The target is a PBS lyase HEAT-like repeat protein from Cyanophyceae.

Target sequence: MNTESSDVLKINAFIESLKHHNPNVSSAAVKKLVQSVPTTVQPLIDAFYNSTDQSLQAYIVQALAQIANPEAVDLLAEVVGTEVANHCQGNVRRIAARGLGLIGSTSNNPEILQRALEKLTWALTTPQDWGLRYAAAVSLQEIATPAANTALQQALKQESDKVVQARIAAVING

Starting minibinder sequence: MDLKNYSKEEKKRIGKKLIKKALKENGITDKAKIKDINDQFDKEVKKFKSVDDIEDFIEIYIEYLKNQ

Predicted starting complex, target first:
Amino acid sequence: MNTESSDVLKINAFIESLKHHNPNVSSAAVKKLVQSVPTTVQPLIDAFYNSTDQSLQAYIVQALAQIANPEAVDLLAEVVGTEVANHCQGNVRRIAARGLGLIGSTSNNPEILQRALEKLTWALTTPQDWGLRYAAAVSLQEIATPAANTALQQALKQESDKVVQARIAAVING
Amino acid sequence: MDLKNYSKEEKKRIGKKLIKKALKENGITDKAKIKDINDQFDKEVKKFKSVDDIEDFIEIYIEYLKNQ
């Protein structure tokens, strides 16, 4: 029952379609890869590391963040920690941070949770981009562990951006 | 939509239309709030590489303004 050569060909074709210049085609391929879990997770991870195409890598991150499978936690954490420059898919670091939030909020594995928490706590205060700090705050709020709440309380003391301040403060008052 | 070949002025035109639409859809008429999001957009316009970047900014900022 586990002969999957047709499924493998479909998955590889969808991954190839992520390279398409028309974003409607690429976005449709993201949806198909997300719908076909869990068999798409490892091929997506492999494709990320086997390519230097930043547009492809951005679409892969988008798919993996929506899937939120714990196997992608290290890939998403790596993306949060590095800058992916000059692509047309929006801020891929923010997408990865939101994916870590979903993984951390749904995982029963304490090592997975800790990896997500560690990178999100770093992203809450260290990047200069307020949009990434905002995404980290949202993700930590979703995880909602005592460690996440402590990180949010500490970050509020030094956050200078009014939009990020308001996001963090809403958790404290709500 | 990829904006890498658009001028700063073209990006401003696209973003201002999207901001106006979002303000209307969310019932935001307060002049100070409208000025706030437009001023912040103008400061960040050079960073936007796609329409998705602009829409993400607008979504976050509208939510912020609704809670002020």

All structures and changes in binding are computed predictions, unconfirmed by measurement.

## Y64→E

The Y64→E variant is compared with the parent (the best design so far, here the starting one), and its predicted binding is far worse. Y64, on binder helix 3, lies against target K162, V163 and A166. With glutamate there is no reliable pose, probably because a short, charged side chain cannot cover this largely nonpolar patch.

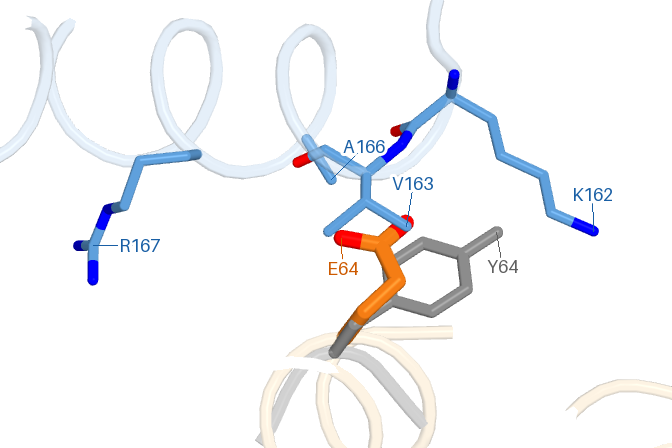
Y64→E overlaid on the parent's pose near target K162, V163, A166 and R167, with the old side chain gray, the new one orange and the target blue. The close-ups each come from a single predicted structure, whose polar contacts are dashed; a bond that most other predictions lack is treated as absent in the text.

## F57→Y

The predicted affinity with F57→Y falls far below the parent's. F57, also on helix 3, packs against target W130, and the variant cannot be placed with confidence. The added hydroxyl may be hard to accommodate there.

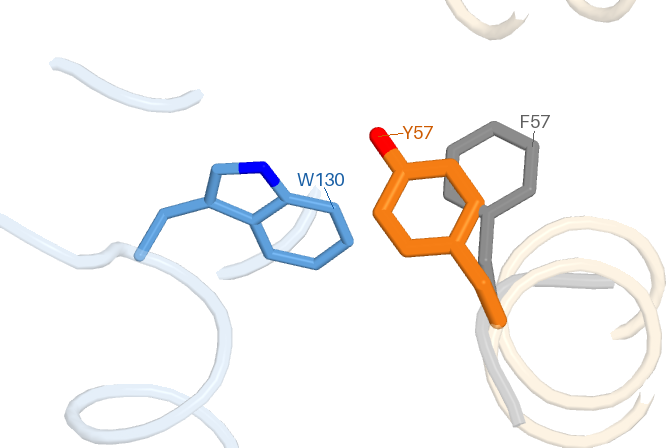
F57→Y overlaid on the parent's pose, beside target W130.

## D36→V + F57→N

With D36→V + F57→N, binding is expected to be much looser than the parent's. Valine cannot form the salt bridge from D36, on binder helix 2, to target K162, and asparagine offers target W130 no aromatic ring. No dependable pose emerges, and either loss could be responsible.

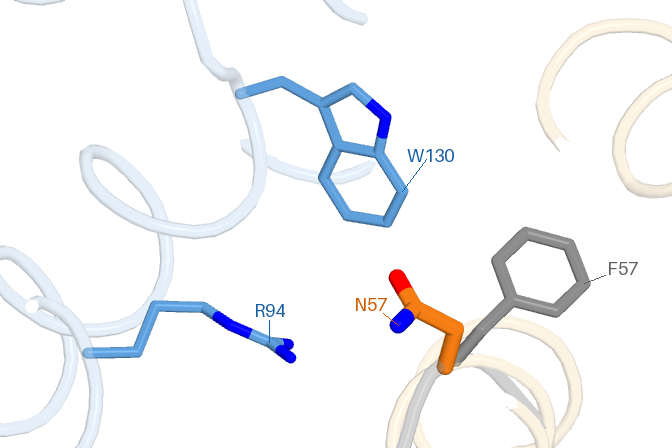
F57→N overlaid on the parent's pose, near target R94 and W130.

## K49→G + I60→M

The K49→G + I60→M variant is predicted to bind better than the parent. Binder loop position 49 only grazes target H87 and C88 before and after, and loses a faint contact with N86. On helix 3, M60 keeps the isoleucine's packing against target W130 and Y134 and also reaches G131, while binder Y61 gains contact with W130.

The longer, more flexible methionine may fit this surface better, though its effect cannot be separated from the glycine's. Both mutations carry forward into the new parent.

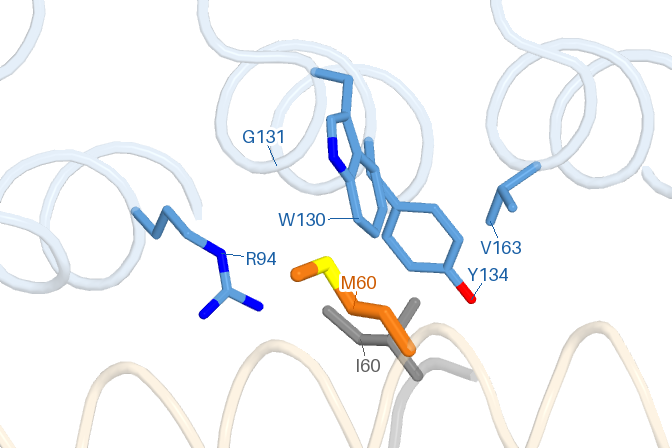
I60→M among target R94, W130, G131, Y134 and V163.

## D53→P + Y64→R

The computed affinity with D53→P + Y64→R trails the parent's by a wide margin, and the pose is uncertain. D53, on binder helix 3, rests on target G90 and hydrogen-bonds to the backbone of N91. Proline cannot make that bond and may disturb the helix. Arginine replaces the ring at 64 with a positive charge near target K162, so both mutations are plausible causes.

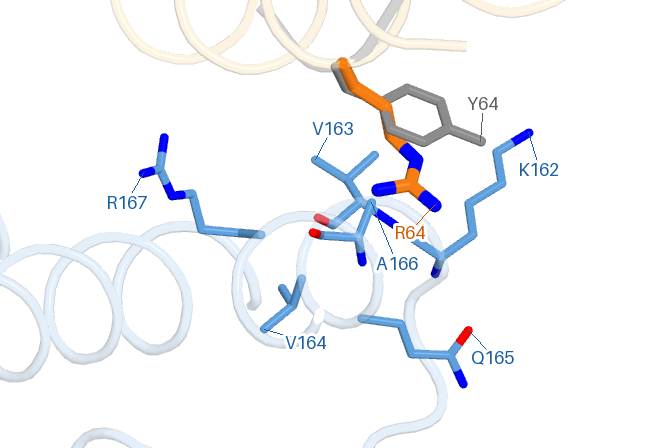
Y64→R overlaid on the parent's pose, beside target K162 through R167.

## K8→P

With K8→P, the binder is likely to hold about as tightly as the parent. Neither residue at this helix 1 position makes steady contact with the target. The parent is kept.

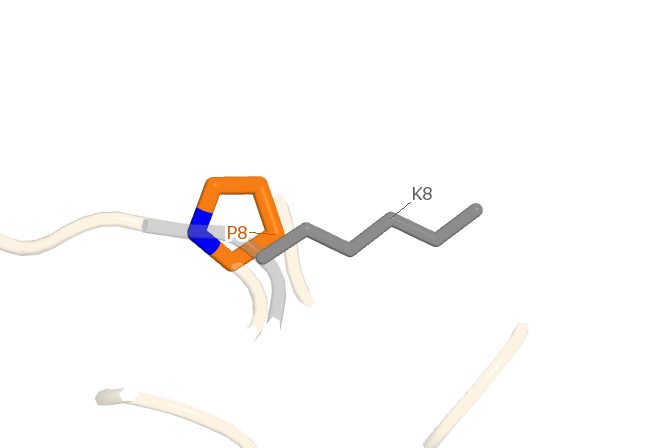
K8→P, with no target residue close enough to show.

## D36→E

The D36→E variant has weaker predicted binding than the parent. Both acids form the salt bridge to target K162, so the contacts do not explain the drop. The longer glutamate may pay more to be held in place.

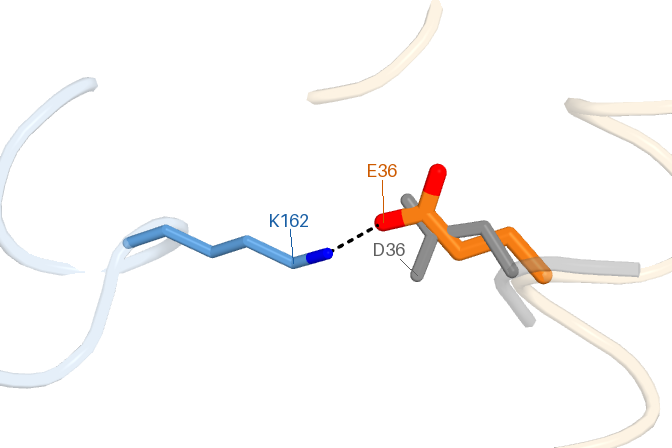
D36→E beside target K162.

## E44→W + Y64→W

The modelled affinity with E44→W + Y64→W is far below the parent's, and no convincing pose is found. E44, on binder helix 2, both hydrogen-bonds to target W130 and packs against it. Tryptophan removes that carboxylate, and at 64 it may fit target K162, V163 and A166 poorly despite being aromatic. The two effects cannot be told apart.

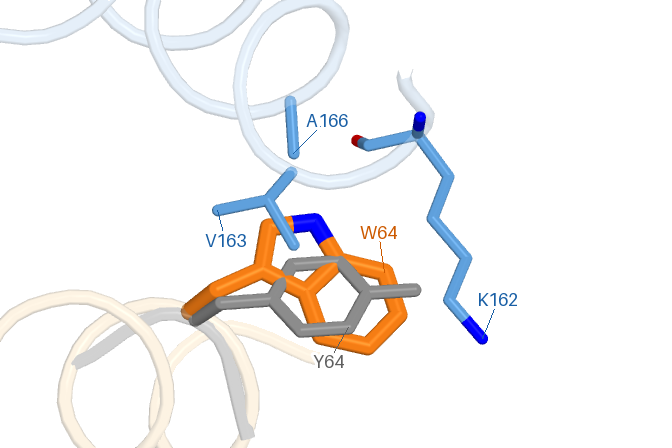
Y64→W overlaid on the parent's pose, near target K162, V163 and A166.

## D52→N

With D52→N, binding is expected to be on par with the parent's. This helix 3 position only brushes target N91 either way, so its charge seems to matter little. The mutation is not retained.

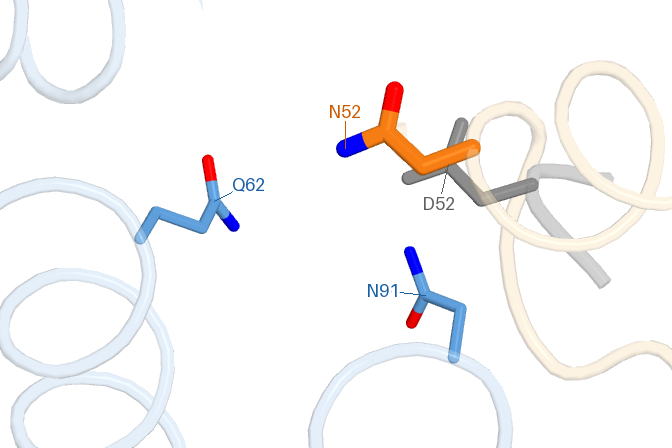
D52→N near target Q62 and N91.

## D52→E + F57→Y

The D52→E + F57→Y variant is computed to bind worse than the parent. E52 stays at the fringe of target N91, Y57 still packs against target W130, and binder D53 gains a salt bridge to target R94. Tyrosine can therefore sit at the interface in this background, and the contacts show no clear cause for the decline. Its earlier result alone makes F57→Y the likelier suspect.

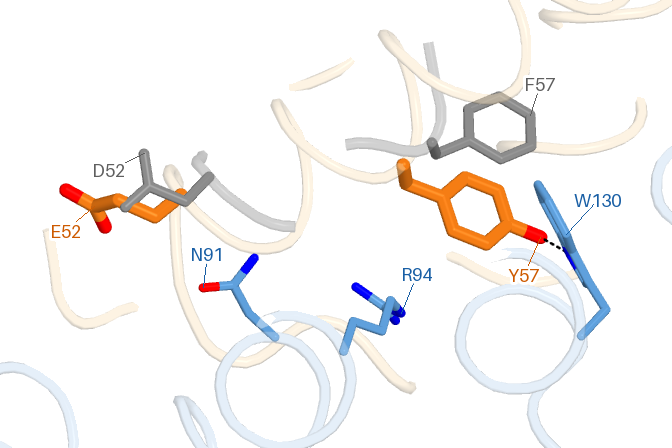
D52→E + F57→Y near target N91, R94 and W130.

## K46→R

The predicted affinity with K46→R roughly matches the parent's. The swap preserves the charge at a helix 2 position that has no lasting contact with the target. The parent stands.

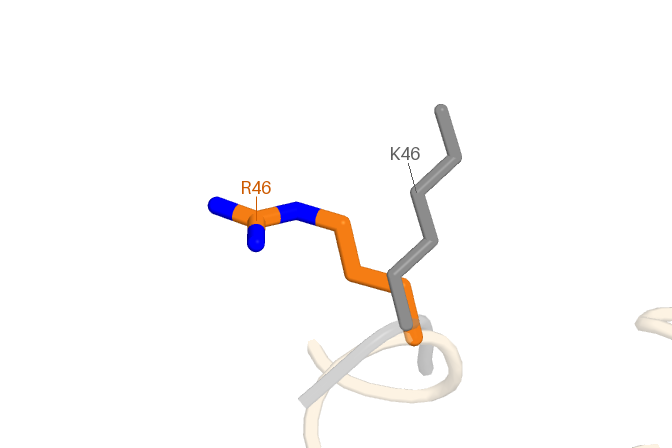
K46→R, with no target residue in drawing range.

## Y64→L

With Y64→L, the binder is predicted to be much looser than the parent. The pose becomes unreliable even though leucine is nonpolar. Hydrophobicity alone thus seems insufficient against target K162, V163 and A166, which probably need the tyrosine's reach and flat shape.

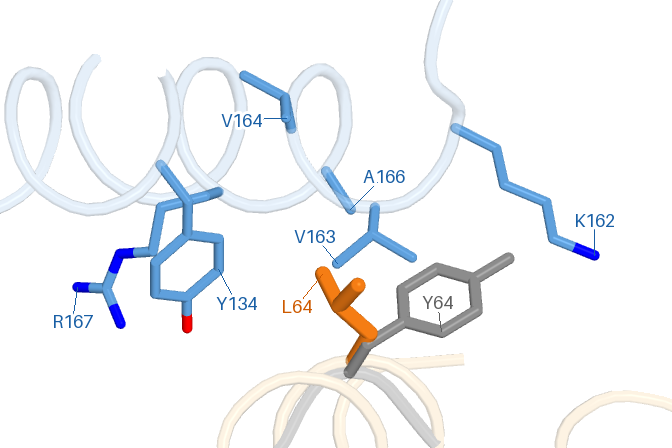
Y64→L overlaid on the parent's pose, near target Y134, K162, V163, V164, A166 and R167.

## E44→D + Q68→R

The E44→D + Q68→R variant shows far worse predicted binding than the parent. The shorter D44 keeps the hydrogen bond to target W130 but no longer packs against it, and binder Y61 also loses W130. At the binder's C-terminus, R68 gives up the glutamine's light touch on target A166.

A new salt bridge from binder D53 to target R94 does not compensate. Poorer coverage of W130 is a likely cause, though neither mutation is tested alone.

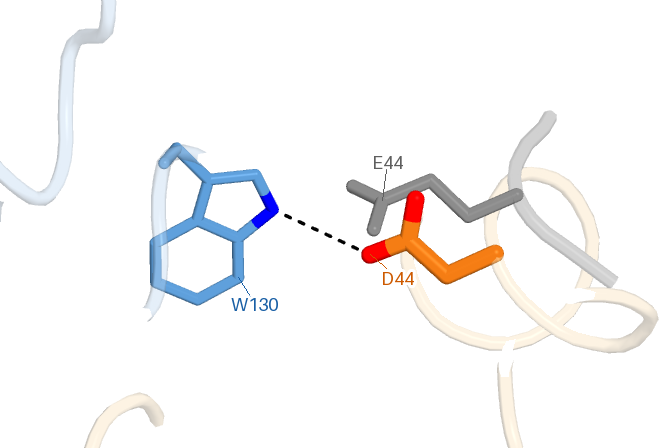
E44→D beside target W130.

## Q40→V + D53→R

The expected affinity with Q40→V + D53→R falls far short of the parent's. On binder helix 2, V40 loses the glutamine's marginal contact with target W130, and E44 stops packing there too. R53 still rests on target G90 but lacks the hydrogen bond to the N91 backbone.

Binder D56 gains packing on target N91, and binder E63 pairs with target R167. These gains appear not to offset the losses, which cannot be pinned on one mutation.

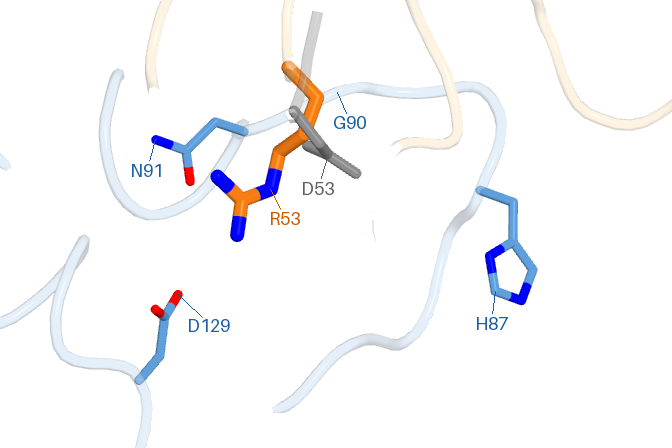
D53→R near target H87, G90, N91 and D129.

## K47→R + D56→E

With K47→R + D56→E, binding is likely to be looser than the parent's. On helix 3, E56 keeps the aspartate's salt bridge to target R94 and adds packing against it. On helix 2, K47 has no steady target contact, but R47 brings its positive charge close to R94. Repulsion could explain the result, although the longer acid may also contribute.

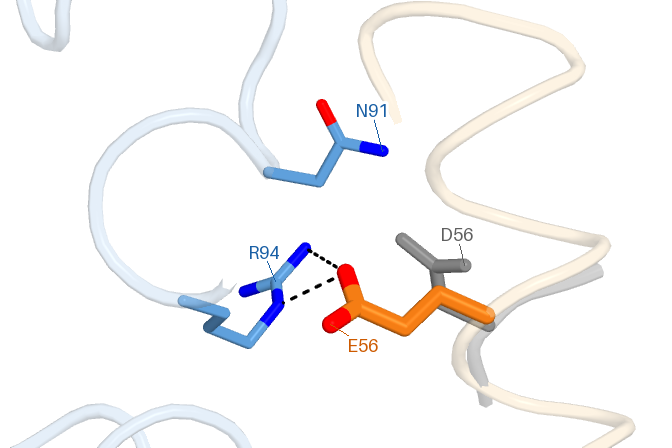
D56→E near target N91 and R94.

## Q40→R

The Q40→R variant is predicted to bind better than the parent. Where glutamine only skims target W130, arginine packs against it and forms a salt bridge with target D161. Its long chain and positive tip suit an aromatic ring with an acid nearby, which apparently outweighs the loss of binder Y61's contact with W130. This variant becomes the parent.

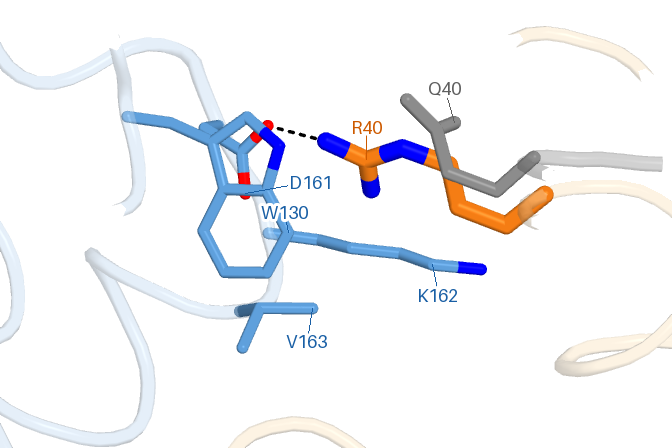
Q40→R among target W130, D161, K162 and V163.

## D56→I

The computed affinity with D56→I trails the parent's. Isoleucine packs against target N91 but cannot form the salt bridge to R94. Binder D53 also loses both its packing on target G90 and its bond to the N91 backbone, suggesting that D56 helps seat this part of helix 3.

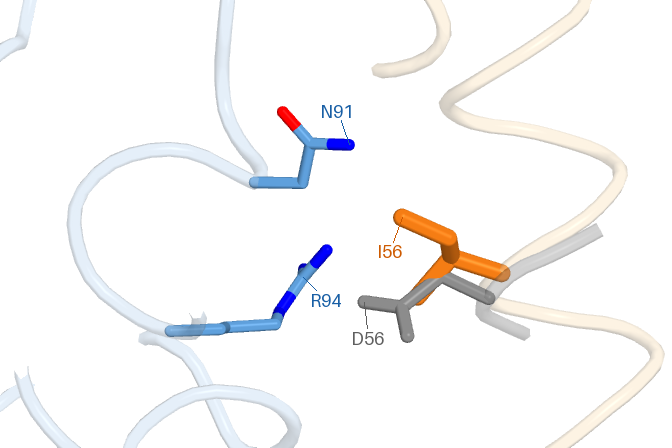
D56→I near target N91 and R94.

## Final design

The best design carries Q40→R + K49→G + I60→M. It is predicted to bind far better than the starting design, with a confidently modelled interface.

Final sequence: MDLKNYSKEEKKRIGKKLIKKALKENGITDKAKIKDINDRFDKEVKKFGSVDDIEDFIEMYIEYLKNQ

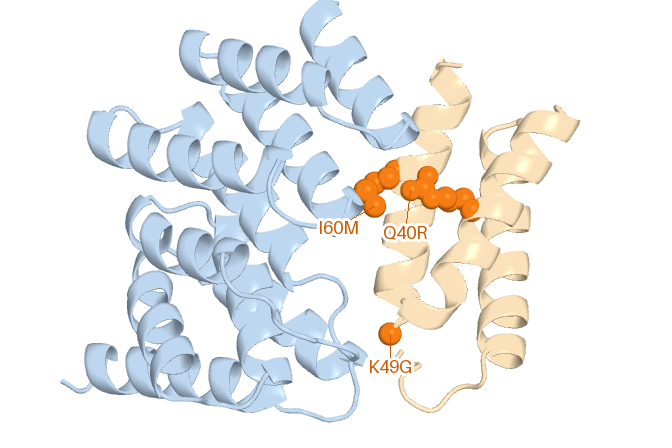
The final complex, with the target pale blue, the binder pale orange and the mutated side chains as orange spheres.

## What the target wants

The predictions favor surrounding target W130 with binder side chains: phenylalanine at 57, glutamate at 44, arginine at 40 and methionine at 60. M60, favored in combination with G49, also covers target G131 and Y134. Next to this cluster, binder Y61 meets target V163, and Y64 covers K162, V163 and A166. Every variant that replaces Y64 loses its reliable pose.

Around this core, the predictions favor matched polar partners: binder R40 for target D161, D36 for K162, D56 for R94 and D53 for the N91 backbone. In the final model, binder D2 also packs against target C88, and S50 hydrogen-bonds to the backbone of target G90, though neither is tested by mutation. The swaps K8→P, K46→R and D52→N make little predicted difference.

The predictions argue against replacing the rings at 57 and 64 or removing the acid at 56. With less certainty, since the evidence comes from paired mutations, they also disfavor losing D53, shortening E44 and placing positive charge near target R94. Even a swap that preserves a salt bridge, such as D36→E, can lower predicted affinity.